# Mutating an antibody Fv against a bacterial HNH endonuclease

The target, a bacterial HNH endonuclease: MAMARHKSRRDFLTGEDFLKAEREKARKLRQTKWWRRKCASGICYYCGRKFKPSELTMDHLIPLAQGGKSVRENLVPACKECNNKKKYLMPWEWDEYLARLKGGTNES

The starting Fv, numbered sequentially along each chain: VH: EVQLVESGGGLVQPGGSLRLSCAASGYTFGFSFMHWVRQAPGKGLEWVARVLPSAGLTSYNQKFKGRFTLSVDNSKNTAYLQMNSLRAEDTAVYYCARGELKWWGQGTLVTVSS VL: DIQMTQSPSSLSASVGDRVTITCRSSQSVLGYNGKNYLHWYQQKPGKAPKLLIYTASNLKSGVPSRFSGSGSGTDFTLTISSLQPEDFATYFCSQLLQSPITFGQGTKVEIK

Co-folded model of the target and the binder:
Amino acid sequence: MAMARHKSRRDFLTGEDFLKAEREKARKLRQTKWWRRKCASGICYYCGRKFKPSELTMDHLIPLAQGGKSVRENLVPACKECNNKKKYLMPWEWDEYLARLKGGTNES
Amino acid sequence: EVQLVESGGGLVQPGGSLRLSCAASGYTFGFSFMHWVRQAPGKGLEWVARVLPSAGLTSYNQKFKGRFTLSVDNSKNTAYLQMNSLRAEDTAVYYCARGELKWWGQGTLVTVSS
Amino acid sequence: DIQMTQSPSSLSASVGDRVTITCRSSQSVLGYNGKNYLHWYQQKPGKAPKLLIYTASNLKSGVPSRFSGSGSGTDFTLTISSLQPEDFATYFCSQLLQSPITFGQGTKVEIK
């Protein structure tokens, strides 16, 4: 029983170490001029609708759950609606949602 | 309906190059990952690379990095796999696949032989 | 890299048989969101793979209910409750948790 708990904790801590490190990198990147400029247009990457820059969230294109990293190439501004759909939909449902969107830059 | 059509396969000599195309239709091309997966005759499946077309975000199986380059032309809804320095062991059917590998093309055969 | 190992490599079975194929990953494929990034595919000669089951246990729309998947973490099972003539094929598992995406070596299901 103690041995099984220690093994489970060790496996969980390994995954938790990755997640903790990548979340910290994301937190630091949110405080940069780079991120502020990326949000400045107010455009959600996915739906193309315009929002106040402060209403945009930082989204990982390749999710942390799938080993995505907090690097500029993997980070986009997304509105709360798209962020929530990505969070709660299964990966296949999310892909189908994206497949029906009219372009990610639909500002017009 | 979603369609993925590979083309550009054929016979090539060792050391040669070949560019494969995957033309996509029936969905918004930019937001779904596009993958290349290969299968040598009588063998299992081997993931080559993927790209998210709207972001140009690529990932490669390290085995192929440096020899194979994945790119997109968003205006044509097409992904490309440039294969250089080809070897006999690169002989395979090359499939393109979409998203979480739910949708697959029919494949294009690449034969690398003297 | 996460290695995927299937068992058995091949099997012979009759129509109506219950068939069980296992897939083991060298590392957990359970994502931090509680989902197992493990999928099952069927492939017939000369054809592309065809998705059967996604995220370990979810049946793709249009796939017959005789197919089911179970397991979590590192150990997964594909079950065909009553084998049909069209089910003679090769079956692959795949993990999509991390790059490189990897596949099991396949399990060939043949008629006895």

All structures and outcomes here are computed predictions, plausible but unconfirmed by measurement.

## The edges of the site and VH CDR2

Do VH T28S, VL L96G and VL S99T together weaken or strengthen the grip on the target?

Prediction: Neither, the grip is essentially unchanged. VH T28 hydrogen-bonds to the backbone of target A99 and L101, whereas serine only grazes target K102 and E107. VL 96 keeps its bond to target Q66, which uses the binder's backbone and needs no side chain. VL 99 makes no lasting contact either way. The starting Fv remains the parent sequence.

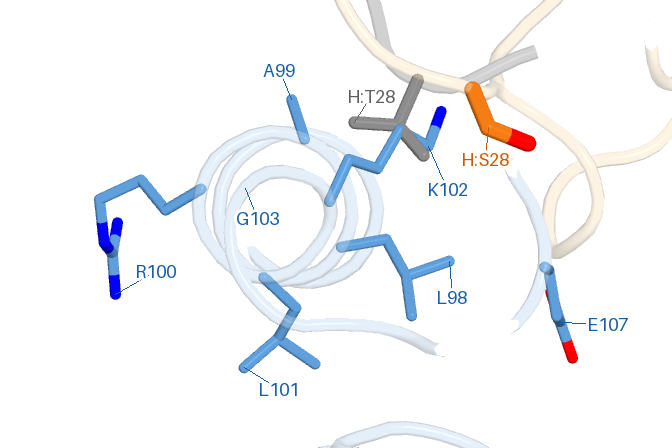
VH T28S near target A99, L101 and K102, with the old side chain gray, the new one orange and target residues blue. The close-ups each come from a single predicted structure, whose polar contacts are dashed; the text goes by what most predictions agree on, which may be fewer bonds.

Does the VH R50G design show enhanced affinity over the parent sequence?

Prediction: No, diminished. The arginine only brushes target I62, yet without it the Fv cannot be placed reliably. That contact explains little; arginine may support neighbouring side chains, or glycine may loosen the loop. The mutation is dropped.

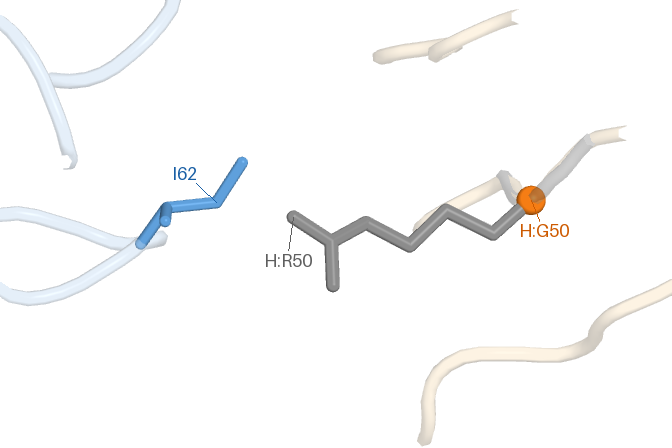
VH R50G, overlaid on the parent pose, beside target I62.

Is the combination of VH F31L, A55L and E100Y favourable or unfavourable for binding?

Prediction: Strongly unfavourable. In the parent sequence, VH F31 nestles among target Y45, Y46, L98 and L101, VH A55 skims target Y45 and L61, and VH E100 rests on target P91 and W92. The design has no dependable pose and is discarded, with no single mutation identifiable as the cause.

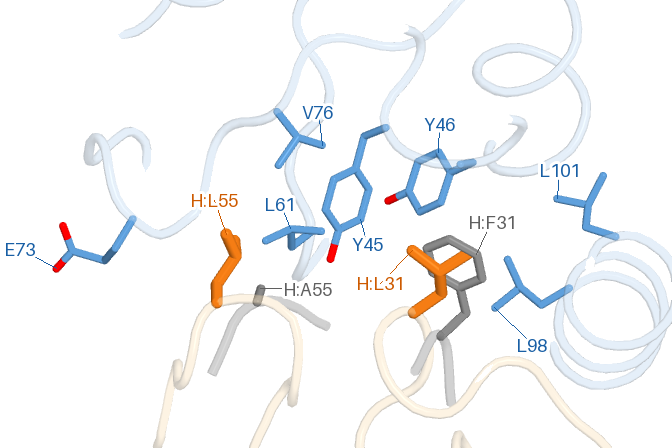
VH F31L and A55L with target Y45, Y46, L61 and L98.

How would VH A55L alone change the interaction with the target?

Prediction: It would weaken it greatly. Alanine lies just within reach of target Y45 and L61, and leucine leaves the binding mode uncertain. Although these neighbours are hydrophobic, there may be room for only a small side chain. Alanine stays.

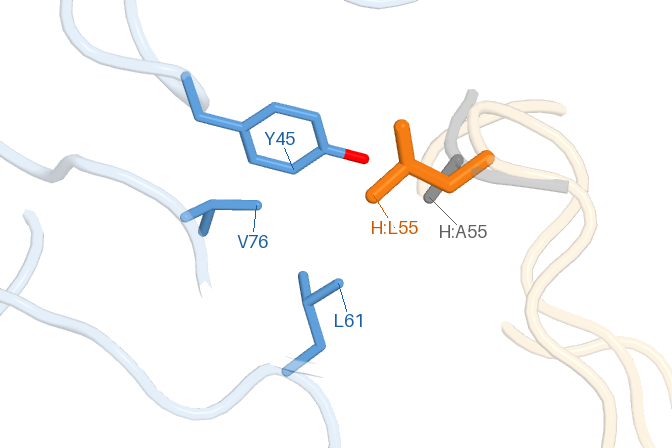
VH A55L beside target Y45, L61 and V76.

## VL CDR1 and the CDR3 loops

Does VL G31K reduce binding to the target?

Prediction: Yes, it reduces it sharply. Glycine lightly touches target A65, and the lysine design finds no convincing fit. A long, charged side chain is probably hard to accommodate so near this target loop. The mutation is not kept.

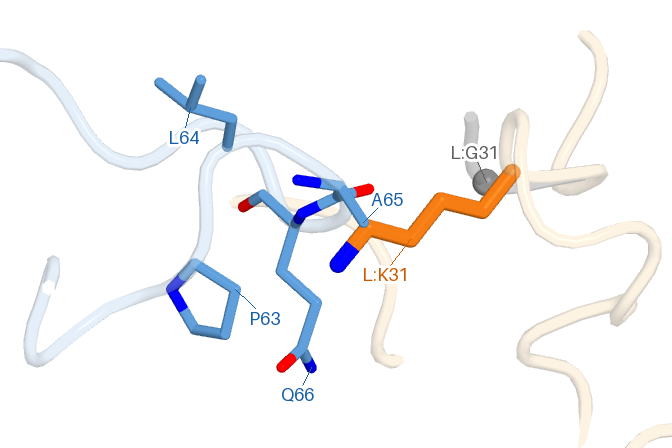
VL G31K, overlaid on the parent pose, near target L64, A65 and Q66.

What's the binding verdict on VH E100T and K102R with VL L97Y?

Prediction: Unfavourable, with much weaker binding. Beforehand, VH E100 lies against target P91 and W92, VH K102 meets target W92 and forms a salt bridge with target E96, and VL L97 grazes target A65 to G67. Arginine preserves a charge and threonine removes one, but without a trustworthy pose the cause is unresolved. The parent sequence stands.

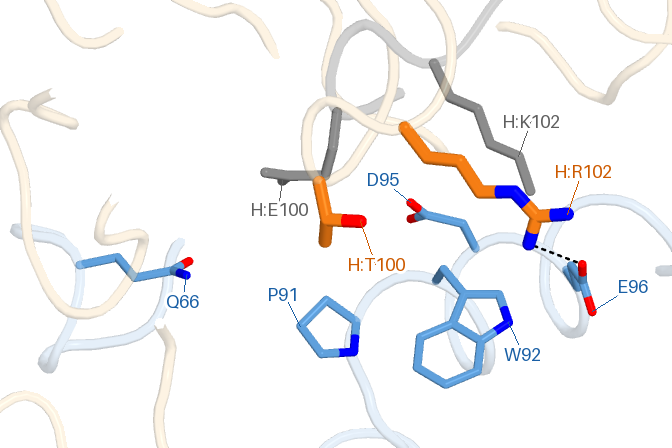
VH E100T and K102R with target P91, W92, D95 and E96.

## VH CDR2 and its neighbouring loops

Does VH L52F weaken or strengthen the grip on the target?

Prediction: It strengthens it. Leucine contacts target L61, while phenylalanine reaches both target L61 and Y45. The broader ring probably covers this hydrophobic patch better. VH L57 also gains contact with target N74, although VH K102 loses its salt bridge and VL CDR1 gives up some packing. This design becomes the parent sequence.

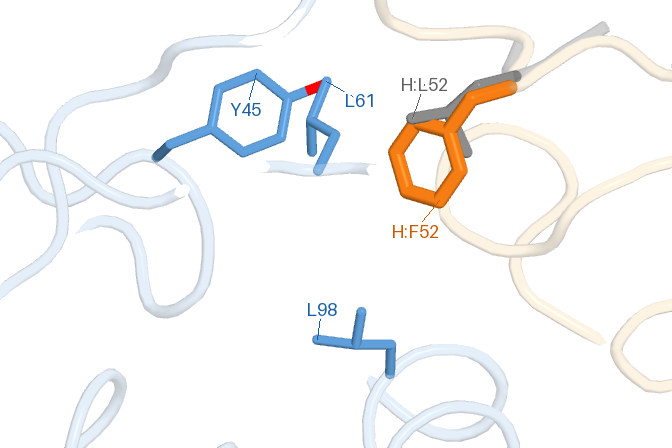
VH L52F with target Y45, L61 and L98.

Does the design with VH R98G, VL S28D and VL L97W show enhanced affinity over the parent sequence?

Prediction: No, comparable. Glycine forfeits the salt bridges from VH R98 to target D95 and E96, while tryptophan settles against target A65 and Q66, which leucine hardly reaches. VL 28 has no stable contact before or after. The pose shifts, and VH T28 loses its bonds to target A99. Gains and losses may cancel, and none of the mutations is kept.

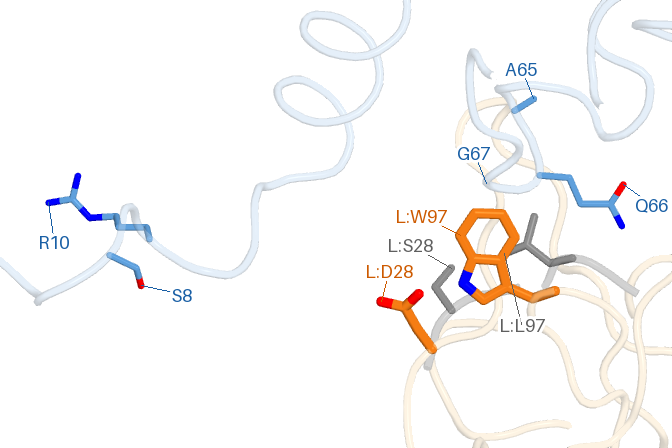
VL L97W and S28D with target S8, R10, A65 and Q66.

Are VH R50N, VH G99K and VL L97F together favourable or unfavourable for binding?

Prediction: Very unfavourable. The original residues make only glancing contact: VH R50 with target I62, VH G99 with target D95, and VL L97 with target A65 to G67. No reliable complex emerges, so the design is set aside. Losing VH R50 may again matter, or lysine may crowd VH CDR3.

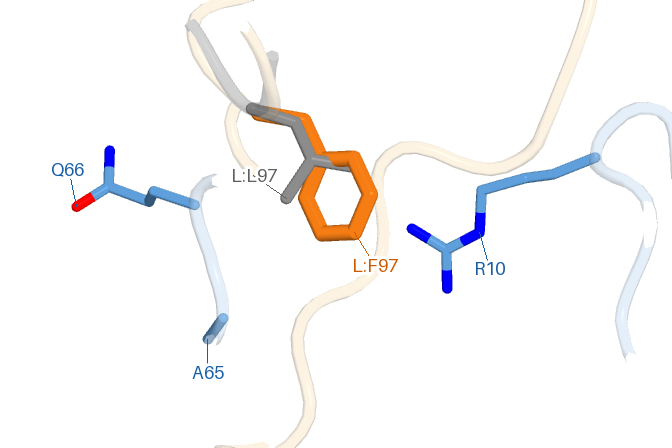
VL L97F, overlaid on the parent pose, near target R10, A65 and Q66.

How would VH F52L, A55E and E100M change the interaction?

Prediction: They would weaken it severely. The design removes the ring spanning target Y45 and L61, puts a charge beside that patch near target E73, and replaces the glutamate against target P91 and W92. Its new contacts are uncertain, though crowding at VH 55 would fit the earlier leucine result. The parent sequence is retained.

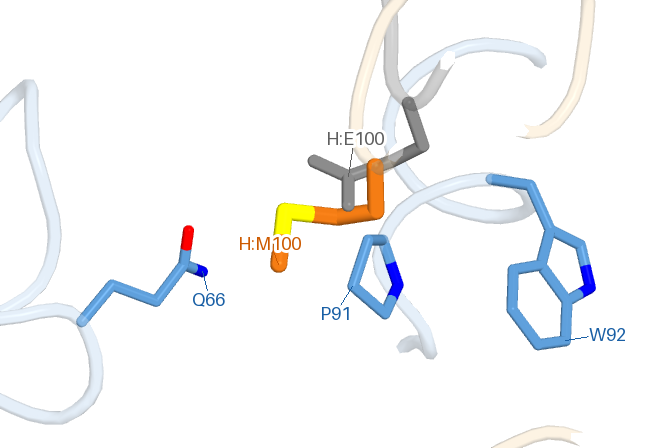
VH E100M with target Q66, P91 and W92.

Does VH S54V reduce binding to the target?

Prediction: Yes, by a wide margin. Serine hydrogen-bonds to target Y45, while the valine design has no well-defined placement. A branched, nonpolar side chain may suit this loop position poorly, beyond simply lacking the hydroxyl. Valine is not adopted.

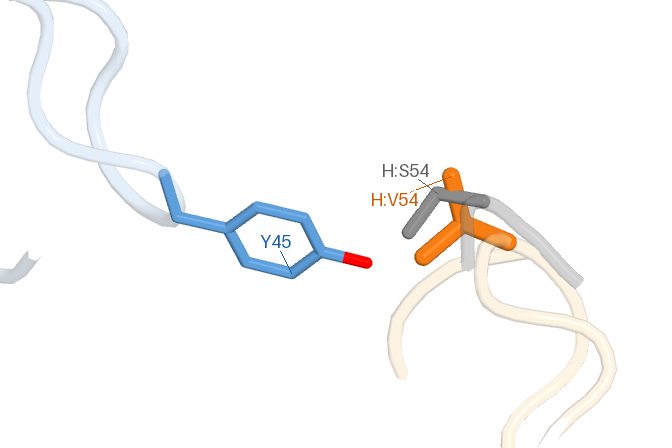
VH S54V beside target Y45.

What's the binding verdict on VH F31L, F52L and A55E?

Prediction: Unfavourable, with far weaker binding. Both rings that lean on target Y45 become leucines, and a larger, charged residue replaces the alanine nearby. No credible pose results. Lost aromatic packing and crowding are both plausible causes, but cannot be separated here. The design is dropped.

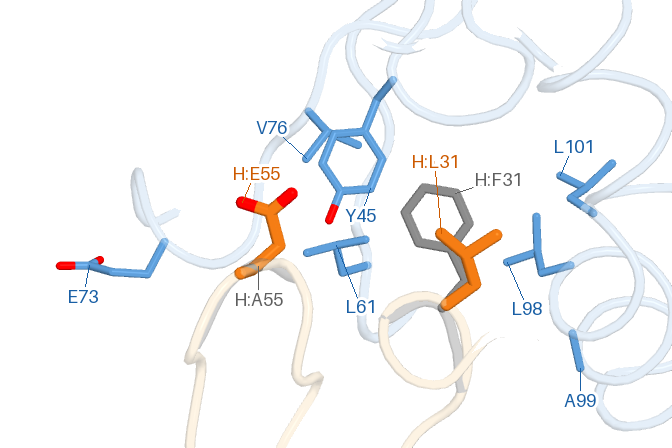
VH F31L and A55E, overlaid on the parent pose, with target Y45, L61, E73 and L98.

## VH CDR1 and partners across the interface

Do VH F31Y, VH K102H and VL L97Y weaken or strengthen the grip?

Prediction: They strengthen it. VH K102 barely reaches target E96, whereas histidine sits against target P91 and hydrogen-bonds to target D95. VH Y31 keeps the packing with target Y45 and Y46, exchanging target L98 and L101 for target K102. VL 97 still only skims the surface. The pose shifts, bringing VL Y32 and Y37 against target L64 and A65 respectively, and releasing the hydrogen bonds of VH T28. The compact, polar histidine ring may help, but its effect is not isolated. All three mutations enter the parent sequence.

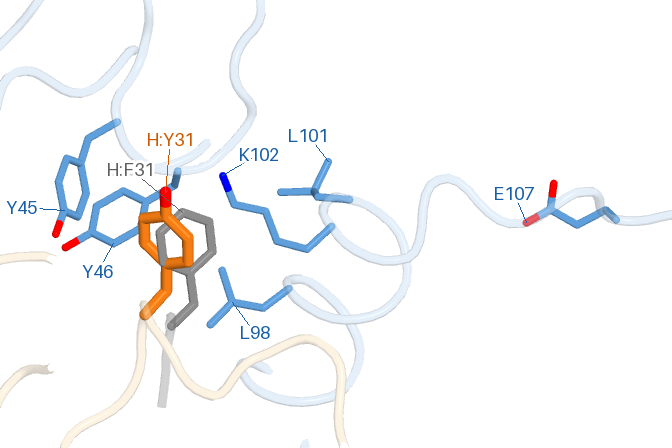
VH F31Y with target Y45, Y46, L98 and K102.

Does the design with VH T28S, VH S54N and VL G31S show enhanced affinity over the parent sequence?

Prediction: Yes, enhanced. VL S31 turns a faint contact with target A65 into packing and a hydrogen bond to its backbone, suggesting that a small polar residue fits where lysine does not. VH N54 loses serine's bond to target Y45, so that bond appears dispensable here. VH 28 stays loosely near target L98 and A99, and VH Y31 gains a hydrogen bond to target K102. The three mutations share the credit and are carried forward.

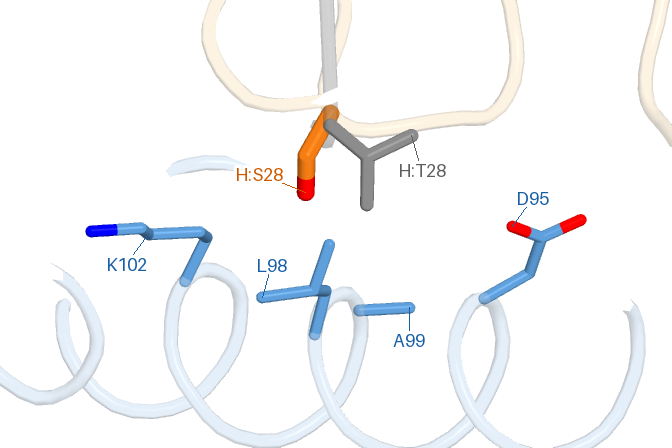
VH T28S with target D95, L98, A99 and K102.

Is combining VH F33Y, VH L57F and VL S61W favourable or unfavourable for binding?

Prediction: Highly unfavourable. VH F33 and L57 both press on target L61 and I62, while VL S61 just reaches target W92. Every replacement is larger, so overpacking is a reasonable guess, but the design yields no firm pose to check it against. It is not kept.

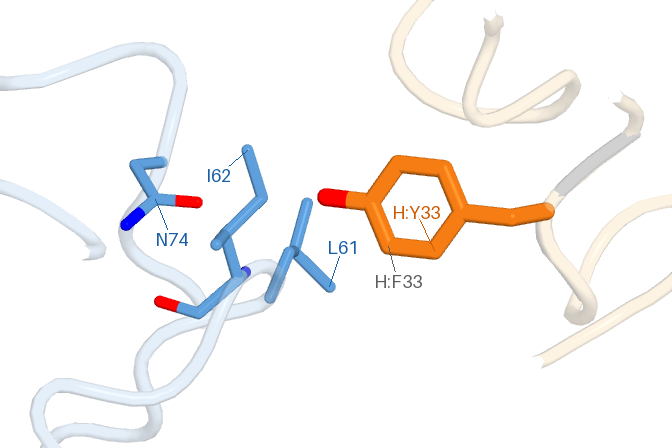
VH F33Y, overlaid on the parent pose, with target L61, I62 and N74.

How would VH Y31Q, VL Y37R and VL K60I change the interaction?

Prediction: They would weaken it substantially. VH Q31 contacts target Y46 and L98 but loses tyrosine's hold on target Y45 and K102. VL R37 stays against target Q66 and bonds to the backbone of target A65, while VL 60 keeps touching target W92. The Fv shifts towards target F12, and VH F33, R50 and F52 lose packing with target L61, I62 and Y45 respectively. The new contacts apparently cannot repay disturbing that hydrophobic patch. The parent sequence is unchanged.

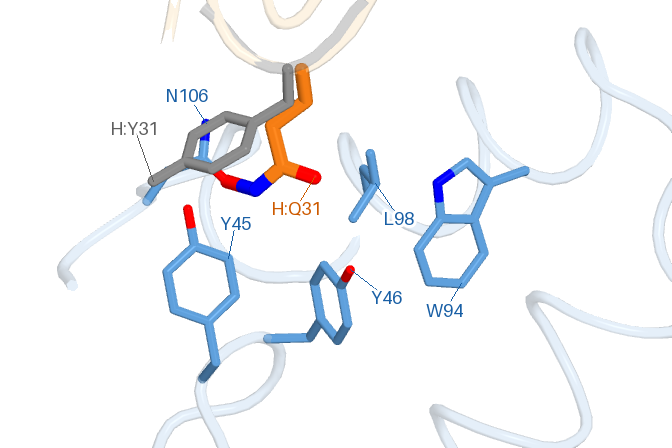
VH Y31Q, with the parent binder overlaid on the new pose, near target Y45, Y46 and L98.

Does VH F33Q reduce binding to the target?

Prediction: Yes, it reduces it greatly. Phenylalanine covers target L61 and I62, whereas glutamine merely brushes target D95. VH F52 also trades target Y45 for I62. A flexible polar side chain is probably a poor substitute for a ring over these aliphatic residues. Phenylalanine stays.

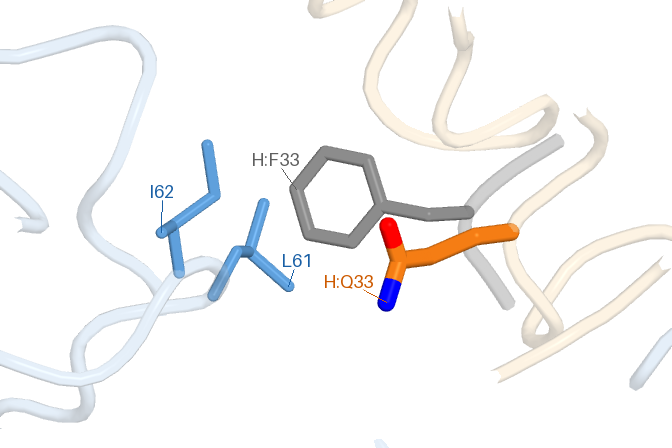
VH F33Q beside target L61 and I62.

## The whole interface

The best design carries VH T28S, F31Y, L52F, S54N and K102H with VL G31S and L97Y. It has a confidently modelled interface and is predicted to bind far better than the starting Fv.

Its sequence: VH: EVQLVESGGGLVQPGGSLRLSCAASGYSFGYSFMHWVRQAPGKGLEWVARVFPNAGLTSYNQKFKGRFTLSVDNSKNTAYLQMNSLRAEDTAVYYCARGELHWWGQGTLVTVSS VL: DIQMTQSPSSLSASVGDRVTITCRSSQSVLSYNGKNYLHWYQQKPGKAPKLLIYTASNLKSGVPSRFSGSGSGTDFTLTISSLQPEDFATYFCSQLYQSPITFGQGTKVEIK

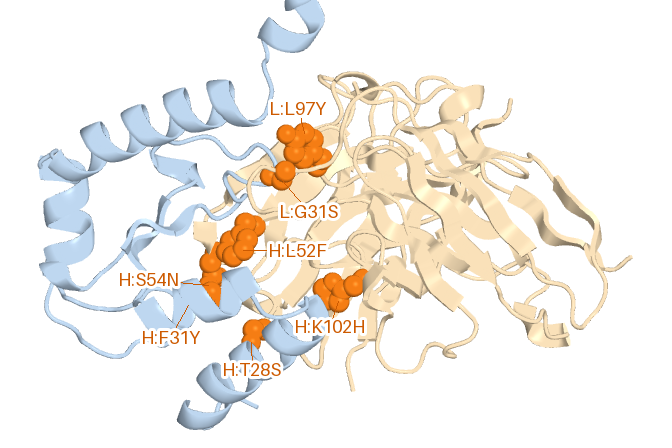
The final complex, with the target pale blue, the binder pale orange and side chains that differ from the start as orange spheres.

What does this target want from a binder?

The predictions favour hydrophobic cover over target Y45, Y46, L61 and I62, supplied by aromatic rings at VH 31, 33 and 52, with leucine at VH 57 and arginine retained at VH 50. Single mutations support the phenylalanines at VH 33 and 52 directly.

Polar side chains are favoured in VH CDR3, where R98 and H102 engage target D95 and VH E100 bonds to target Q66, although one combination loses VH R98 at no predicted net cost. The target loop from L64 to Q66 suits a small residue at VL 31, tyrosines at VL 32 and 37, and a backbone bond from VL 96. VL Y54 covers target M90 to W92.

The predictions argue against bulk at VH 55, valine at VH 54, glutamine at VH 33, glycine at VH 50 and lysine at VL 31. Replacing VH E100 or removing the ring at VH 31 also looks risky, though that evidence comes only from combined mutations.